The starting design is a 94-residue helical minibinder set against ribonuclease VapC30 from Mycobacterium tuberculosis.

Target sequence: MVIDTSALVAMLSDEPDAERFEAAVEADHIRLMSTASYLETALVIEARFGEPGGRELDLWLHRAAVDLVAVHADQADAARAAYRTYGKGRHRAGLNYGDCFSYGLAKISGQPLLFKGEDFQHTDIATVALP

Starting design: RFKRFMRWSPREVVDTVIALIRKAKSLGDPEYVEEYEEALRDEEEKGEEAIEKYGREEGQKKFLDAMVEIFRELAEKYEAARPLFESIVEILER

The two are predicted to dock like this:
Amino acid sequence: MVIDTSALVAMLSDEPDAERFEAAVEADHIRLMSTASYLETALVIEARFGEPGGRELDLWLHRAAVDLVAVHADQADAARAAYRTYGKGRHRAGLNYGDCFSYGLAKISGQPLLFKGEDFQHTDIATVALP
Amino acid sequence: RFKRFMRWSPREVVDTVIALIRKAKSLGDPEYVEEYEEALRDEEEKGEEAIEKYGREEGQKKFLDAMVEIFRELAEKYEAARPLFESIVEILER
Repeated sequence: MVIDTSALVAMLSDEPDAERFEAAVEADHIRLMSTASYLETALVIEARFGEPGGRELDLWLHRAAVDLVAVHADQADAARAAYRTYGKGRHRAGLNYGDCFSYGLAKISGQPLLFKGEDFQHTDIATVALP
Repeated sequence: RFKRFMRWSPREVVDTVIALIRKAKSLGDPEYVEEYEEALRDEEEKGEEAIEKYGREEGQKKFLDAMVEIFRELAEKYEAARPLFESIVEILER
């Protein structure tokens, strides 16, 4: 799977649906995250919880054996093309800048996307079913 | 206490803690002496022996208590790194 910022923030913030996201992660041994999504998650978590939150993020990524994938031009081109169709102000999916990194990685890797909310469910990429 | 790592091998726990500390150094946390890694590897070996002798629950508790004590002593010794070492104690104890 590809893990979007929204899903990881939900798990690290212990939101009501955190257990469902954790169960989905446990069921898949392939766990990818864009380095851009990792940075976004770190900034959000550390703003909310401070450095202790950042350490919980580091523990979580290590425990889940997450592969942090660099952003390459093929991912950017895939997201750029998709934004013409699904971008904010163009489609009810309403993809924003941060969403493009998760989208691009999912598209190029062929892996389903784990996310919270409605941004990706109306796009052409496969999504992880929550148990 | 100790729910997080109860089912982990002592090696997995030690490897994880070393990885977390190395990550903290890469993010600009204060420099300190690295002699702690040898002490952690010694505790890993003792932890495996304790699990064999006392069983999973009691042996792992003894191992995790010894790990916590190491980081509490490091937190007292290295004031600049105290927040890091206290965070490791909290991670180990959950």

Every verdict on binding is a prediction, and the structures too are computed, not measured. Target residues are always marked as such, and all others belong to the binder.

The binder meets a helical patch of the target with helices 1 and 4 and several loop residues. On helix 1, T16 hydrogen-bonds to target H62, L20 rests against target D58 and L59, and K23 lies along target D58 while hydrogen-bonding to target Y38. On helix 4, S87 hydrogen-bonds to target R55. In the loops, R4 and R94 form salt bridges with target E56, W8 leans on target R63, and D29 pairs with target R55 near the like charge of target E51.

## Candidate 1: I91V

The replacement I91V, in helix 4, is predicted to be harmless, with no real gain. Isoleucine only grazes target R55, E56 and L59, and valine, one carbon smaller, does the same. Although K23 loses its contact with target D58, little else changes. The start remains the working design.

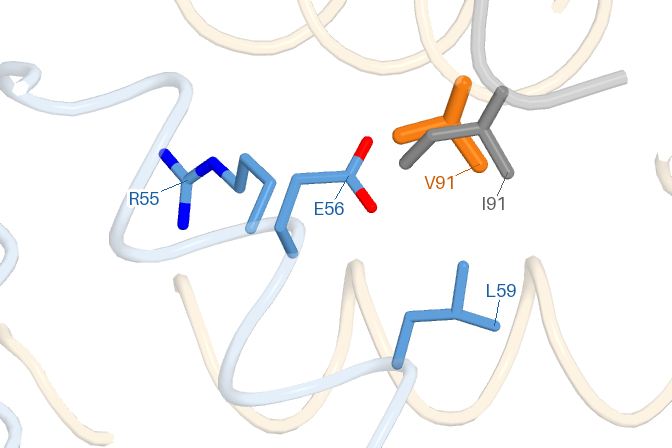
I91V beside target R55, E56 and L59, with the old side chain gray, the new one orange and target residues blue. In every panel, a dashed line is a polar contact in that particular model; the discussion ignores those that don't recur across predictions.

## Candidate 2: I91Y

At the same position, I91Y is predicted to impair binding severely. The light contacts with target R55, E56 and L59 give way to a complex that cannot be placed reliably. Since valine is tolerated, the tyrosine ring may simply be too bulky.

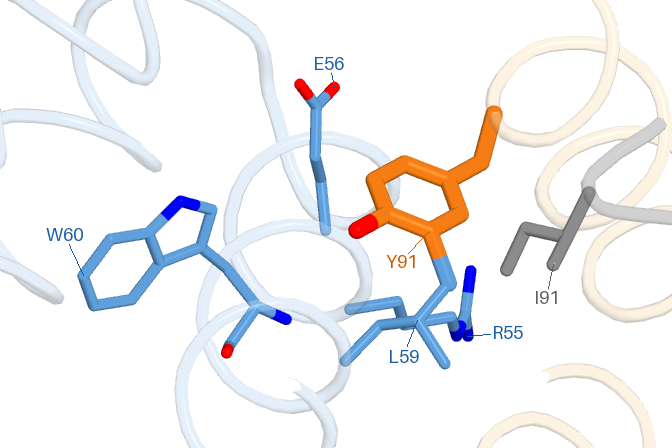
I91Y with target R55, E56, L59 and W60.

## Candidate 3: R4S, D29F, I91V

With R4S, D29F and I91V together, the candidate underperforms in silico. Its placement is uncertain. I91V is neutral alone, so suspicion falls on the two loop replacements, which remove the charges that pair with target E56 and R55.

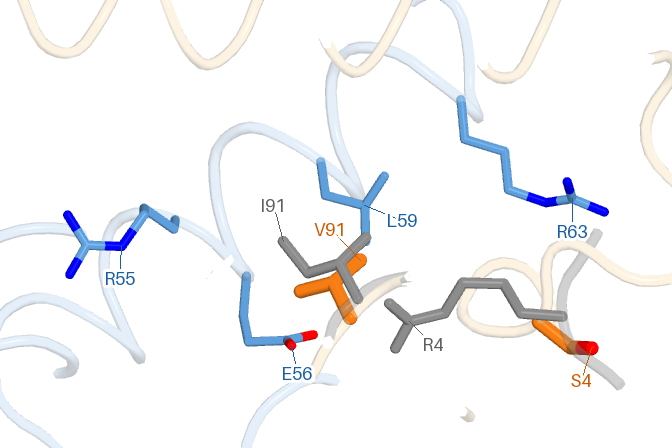
R4S and I91V with target R55, E56, L59 and R63.

## Candidate 4: T16Q, S87Q, R94Y

Combining T16Q, S87Q and R94Y is expected to give a much weaker binder. Longer glutamines displace the hydroxyl side chains that hydrogen-bond to target H62 and R55, and tyrosine cannot keep the salt bridge to target E56. No dependable pose emerges, and the three effects cannot be separated.

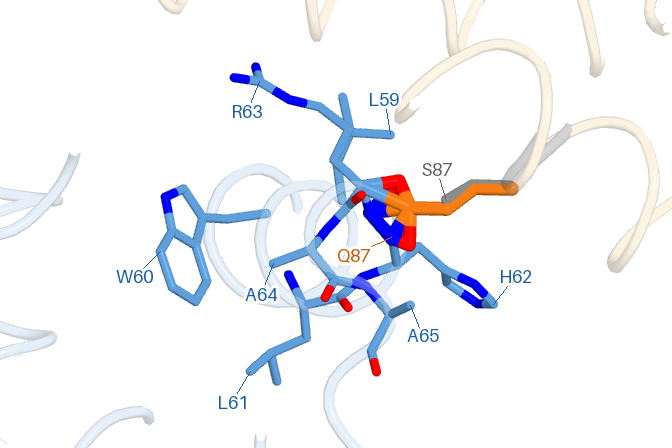
S87Q with target L59 through A65, the old binder laid onto the new pose.

## Candidate 5: R4V

On its own, R4V is predicted to be very harmful. The loop arginine offers a charge to target E56 and a long flank to target L59. Valine has neither the charge nor the reach, which may be why the binder finds no settled position.

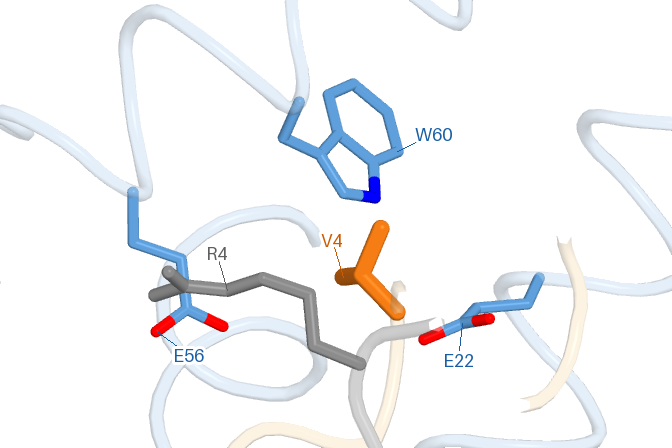
R4V with target E22, E56 and W60, the old binder overlaid on the new pose.

## Candidate 6: D29W

D29W is predicted to weaken binding sharply. Tryptophan removes a negative charge near target E51, but also gives up the salt bridge with target R55. The lost pairing or the added bulk in this loop could be responsible, though the pose is too uncertain to tell.

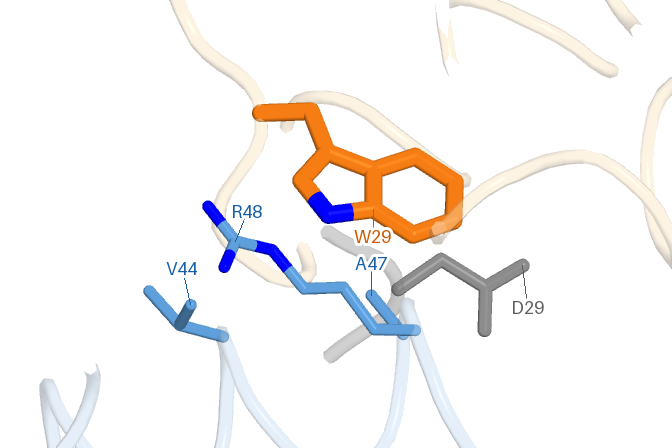
D29W with target V44, A47 and R48, the old binder superposed on the new pose.

## Candidate 7: L27H

The loop replacement L27H underperforms in silico. Leucine only brushes target D58, and the more polar histidine yields no trustworthy pose, so the contacts do not explain the loss.

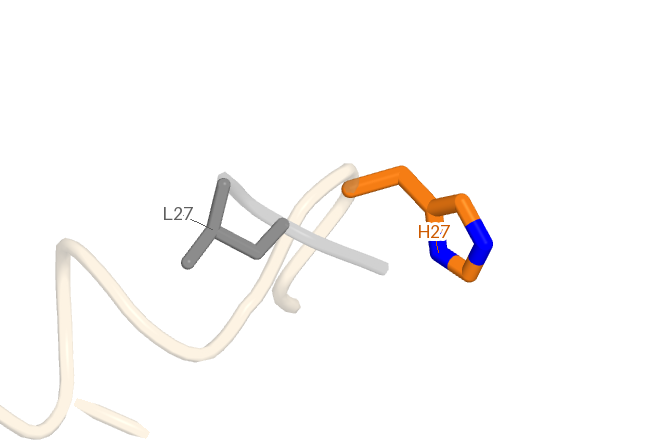
L27H with the old binder laid onto the new pose and no target residue near enough to draw.

## Candidate 8: A19Q

In helix 1, A19Q is predicted to impair binding. Alanine sits just within reach of target H62. A longer side chain might crowd that spot, but the model does not place this candidate firmly.

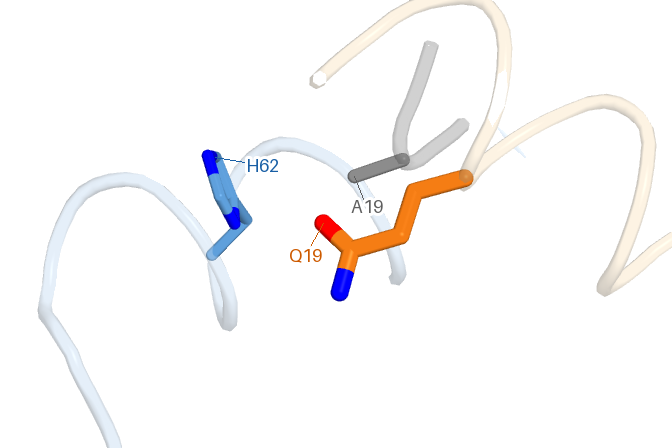
A19Q beside target H62.

## Candidate 9: R41E, K61E, P83D

The candidate carrying R41E, K61E and P83D is expected to be a weaker binder. R41 in helix 2 and K61 in helix 3 have no lasting target contact, and P83 in helix 4 only skims target R55. The binder becomes considerably more negative, which may suit an acid-rich site poorly, but its pose is unresolved and the contacts offer no clear cause.

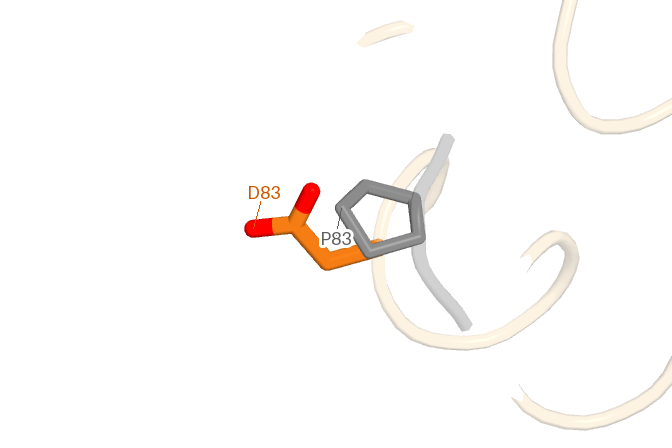
P83D, with no target residue close enough to draw.

## Candidate 10: K23F

K23F, in helix 1, is predicted to be harmful. Lysine lies against target D58 and donates a hydrogen bond to target Y38, which phenylalanine cannot do. That loss is a plausible cause, although the new placement is unreliable. The working design is still the start.

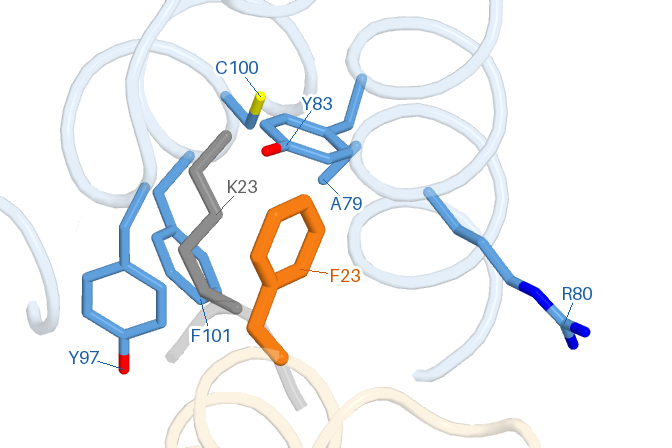
K23F with target residues including Y83, Y97 and F101, the old binder overlaid on the new pose.

## Candidate 11: T16A, I88L

Together, T16A and I88L are predicted to improve binding greatly. A16 gives up the hydrogen bond to target H62 but nestles against both target L59 and H62. In helix 4, L88 just reaches target L59, where isoleucine has no steady contact.

The pose shifts. R4 leaves target L59 and gains salt bridges with target D14 and E22, plus a hydrogen bond to the backbone of target M11. K23 comes off target D58, and S87 loses its hydrogen bond to target R55. A better seating of the whole binder may explain the gain, but neither replacement can be credited alone. Both enter the working design.

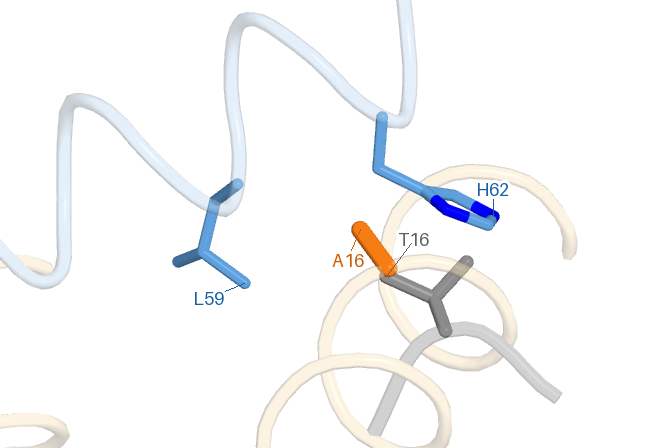
T16A with target L59 and H62.

## Candidate 12: E12Q, L84Q, S87I

The set E12Q, L84Q and S87I is predicted to weaken binding. In helix 1, Q12 still touches target R63 but loses the salt bridge, and in helix 4, Q84 keeps little of leucine's contact with target R55. I87 spreads from target P52 onto target E51 and R55, and R4 and R94 gain hydrogen bonds to the target backbone. These additions apparently fail to offset the losses, which include L20 against target D58.

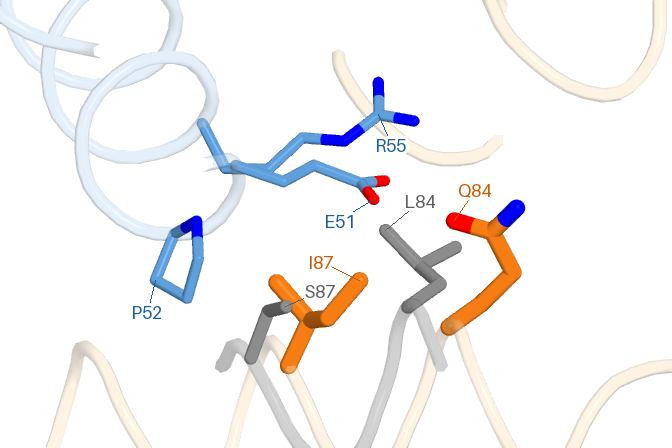
S87I and L84Q with target E51, P52 and R55.

## Candidate 13: W8F, I91Y

Pairing W8F with I91Y underperforms in silico by a wide margin. In the working design, W8 lies across target L59, W60 and R63, while I91 fits against target P52, R55, E56 and L59. The candidate has no credible pose. I91Y, already damaging in the start, could account for this, so the cost of the smaller ring at position 8 is unknown.

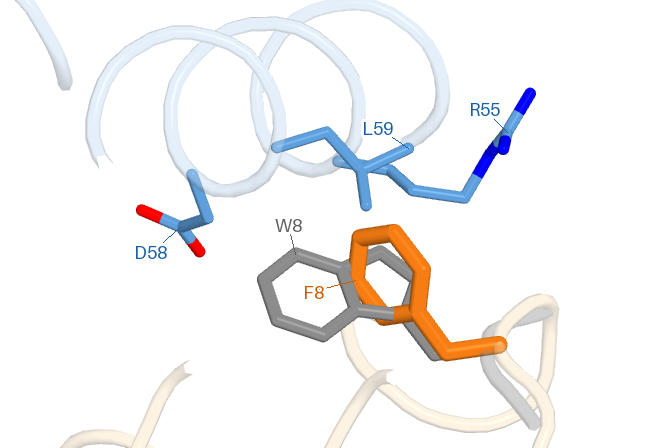
W8F with target R55, D58 and L59, the old binder superposed on the new pose.

## Candidate 14: K3E, A16S

K3E with A16S is predicted to be harmless, leaving binding about level. S16 keeps alanine's contacts with target L59 and H62 and adds a hydrogen bond to the histidine. E3 brings a like charge near target E19, where lysine has no steady partner. Elsewhere, R1 gains contacts with target D14 and E56 while R94 loses its salt bridge, so gains and losses may cancel. Neither replacement is kept.

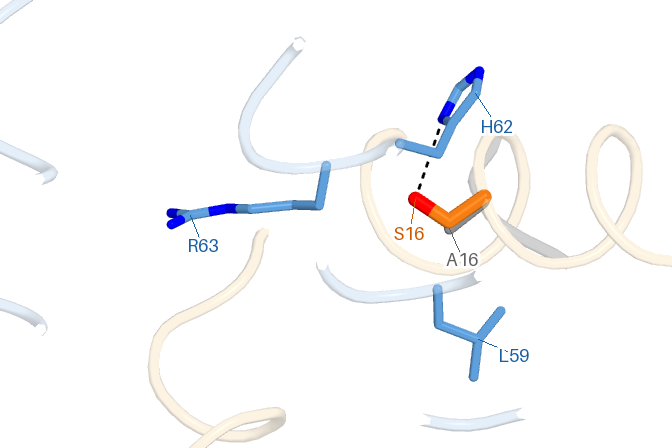
A16S with target L59, H62 and R63.

## Candidate 15: L84D

L84D is predicted to be highly harmful. Leucine rests against target R55, and although aspartate could in principle pair with that arginine, no well-defined complex results. The position seems to need nonpolar bulk, perhaps also to support helix 4.

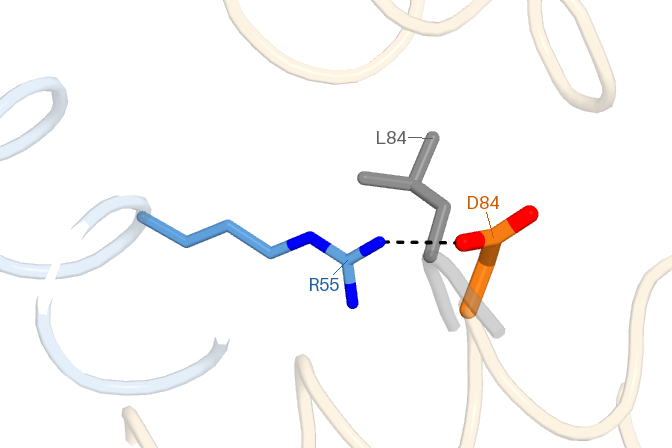
L84D beside target R55.

## Candidate 16: S87D

One helical turn along, S87D is predicted to strengthen binding substantially. Serine touches only target P52. Aspartate keeps that contact, settles against target R55 and forms a salt bridge with it, which appears to outweigh the nearby like charge of target E51. S87D joins the working design.

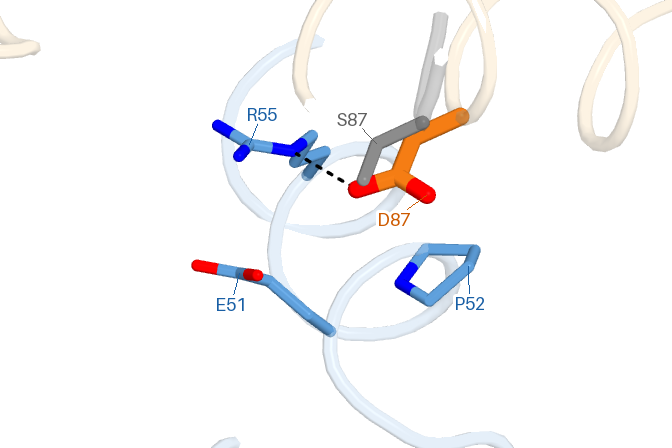
S87D with target E51, P52 and R55.

## Candidate 17: E12D, A16S

The combination of E12D and A16S probably underperforms in silico. The shorter D12 holds the salt bridge to target R63 but no longer lies against it, and S16 now only grazes target L59 and H62. R4 returns to target L59, losing target M11, D14 and E22. Since serine is tolerated in candidate 14, the shorter acid may matter more, but it is not tested alone. The working design stands.

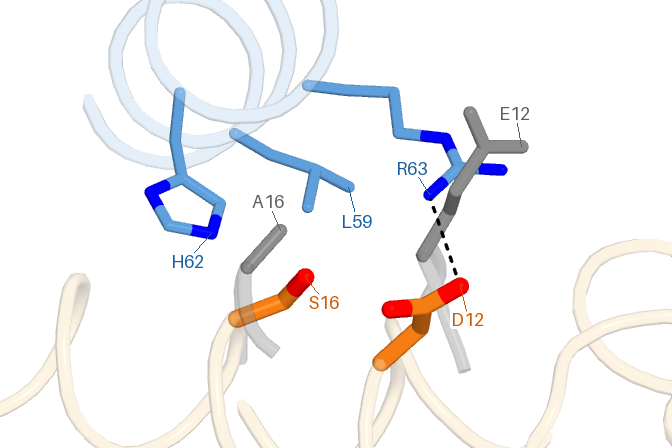
A16S and E12D with target L59, H62 and R63.

## Candidate 18: L84K

With L84K, the design is expected to be a far weaker binder. Lysine trades leucine's packing against target R55 for glancing contacts with target E51 and R55. The pose moves, R4 loses target M11, D14 and E22, and R7 approaches the like charge of target R63. Both charges fare badly at position 84, suggesting that hydrophobicity is what counts, and leucine stays.

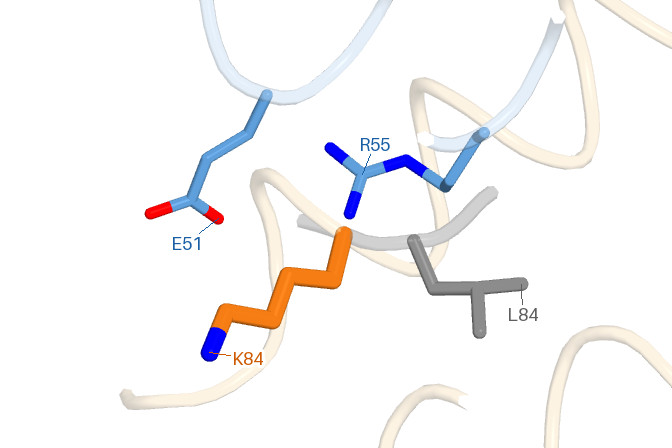
L84K with target E51 and R55.

## Candidate 19: A24D, E90A, I91V

The candidate with A24D, E90A and I91V outperforms the working design in silico. Loop position 24, previously without a steady contact, now forms a salt bridge with target R55. In helix 4, A90 keeps the contact with target P52 while shedding a charge, and V91 retains target P52 and E56 but lets go of target R55 and L59. R4 also gains contact with target W60, and D87 with target E51. The new salt bridge is a plausible contributor, though it is not isolated. All three replacements are kept.

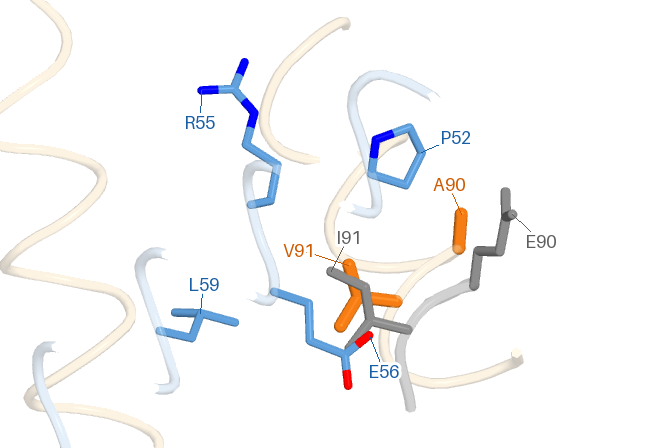
I91V and E90A with target P52, R55, E56 and L59.

## The final design

Candidate 19 is the best of the series and is expected to be a far stronger binder than the start, with a confidently modelled interface. It carries T16A, A24D, S87D, I88L, E90A and I91V.

Final sequence: RFKRFMRWSPREVVDAVIALIRKDKSLGDPEYVEEYEEALRDEEEKGEEAIEKYGREEGQKKFLDAMVEIFRELAEKYEAARPLFEDLVAVLER

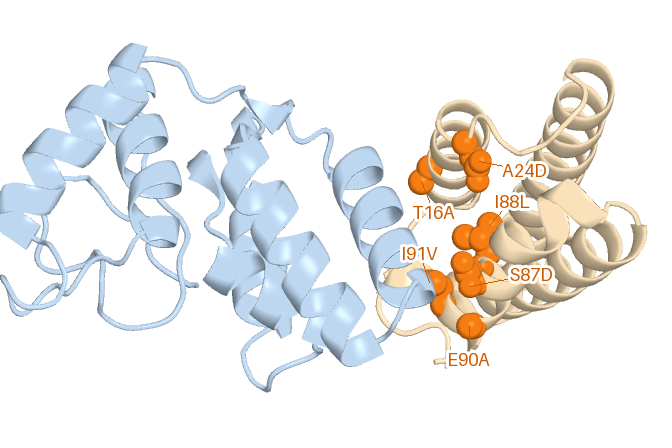
The final complex, with the target pale blue, the binder pale orange and side chains that differ from the start as orange spheres.

## What this target wants

The predictions favor compact nonpolar side chains in the middle of the interface. A16 and A19 sit against target H62, L20 against target R55, D58 and L59, and L84 against target R55. Isoleucine or valine suits position 91, beside target P52 and E56, while F5 and W8 add aromatic cover over target L59.

Around that center, they favor matched charges. Acids at positions 24 and 87 pair with target R55, and glutamate at 12 pairs with target R63. Arginine at 4 reaches target D14, E22 and E56, with K3, R7 and R94 adding further salt bridges. Single replacements give the clearest support for R4, L84 and D87.

The predictions disfavor tyrosine at 91, either charge at 84, valine at 4, glutamine at 19, and the aromatic replacements tried at 23, 27 and 29. They reward a charge where it has a partner within reach, provided it does not displace a side chain needed for packing.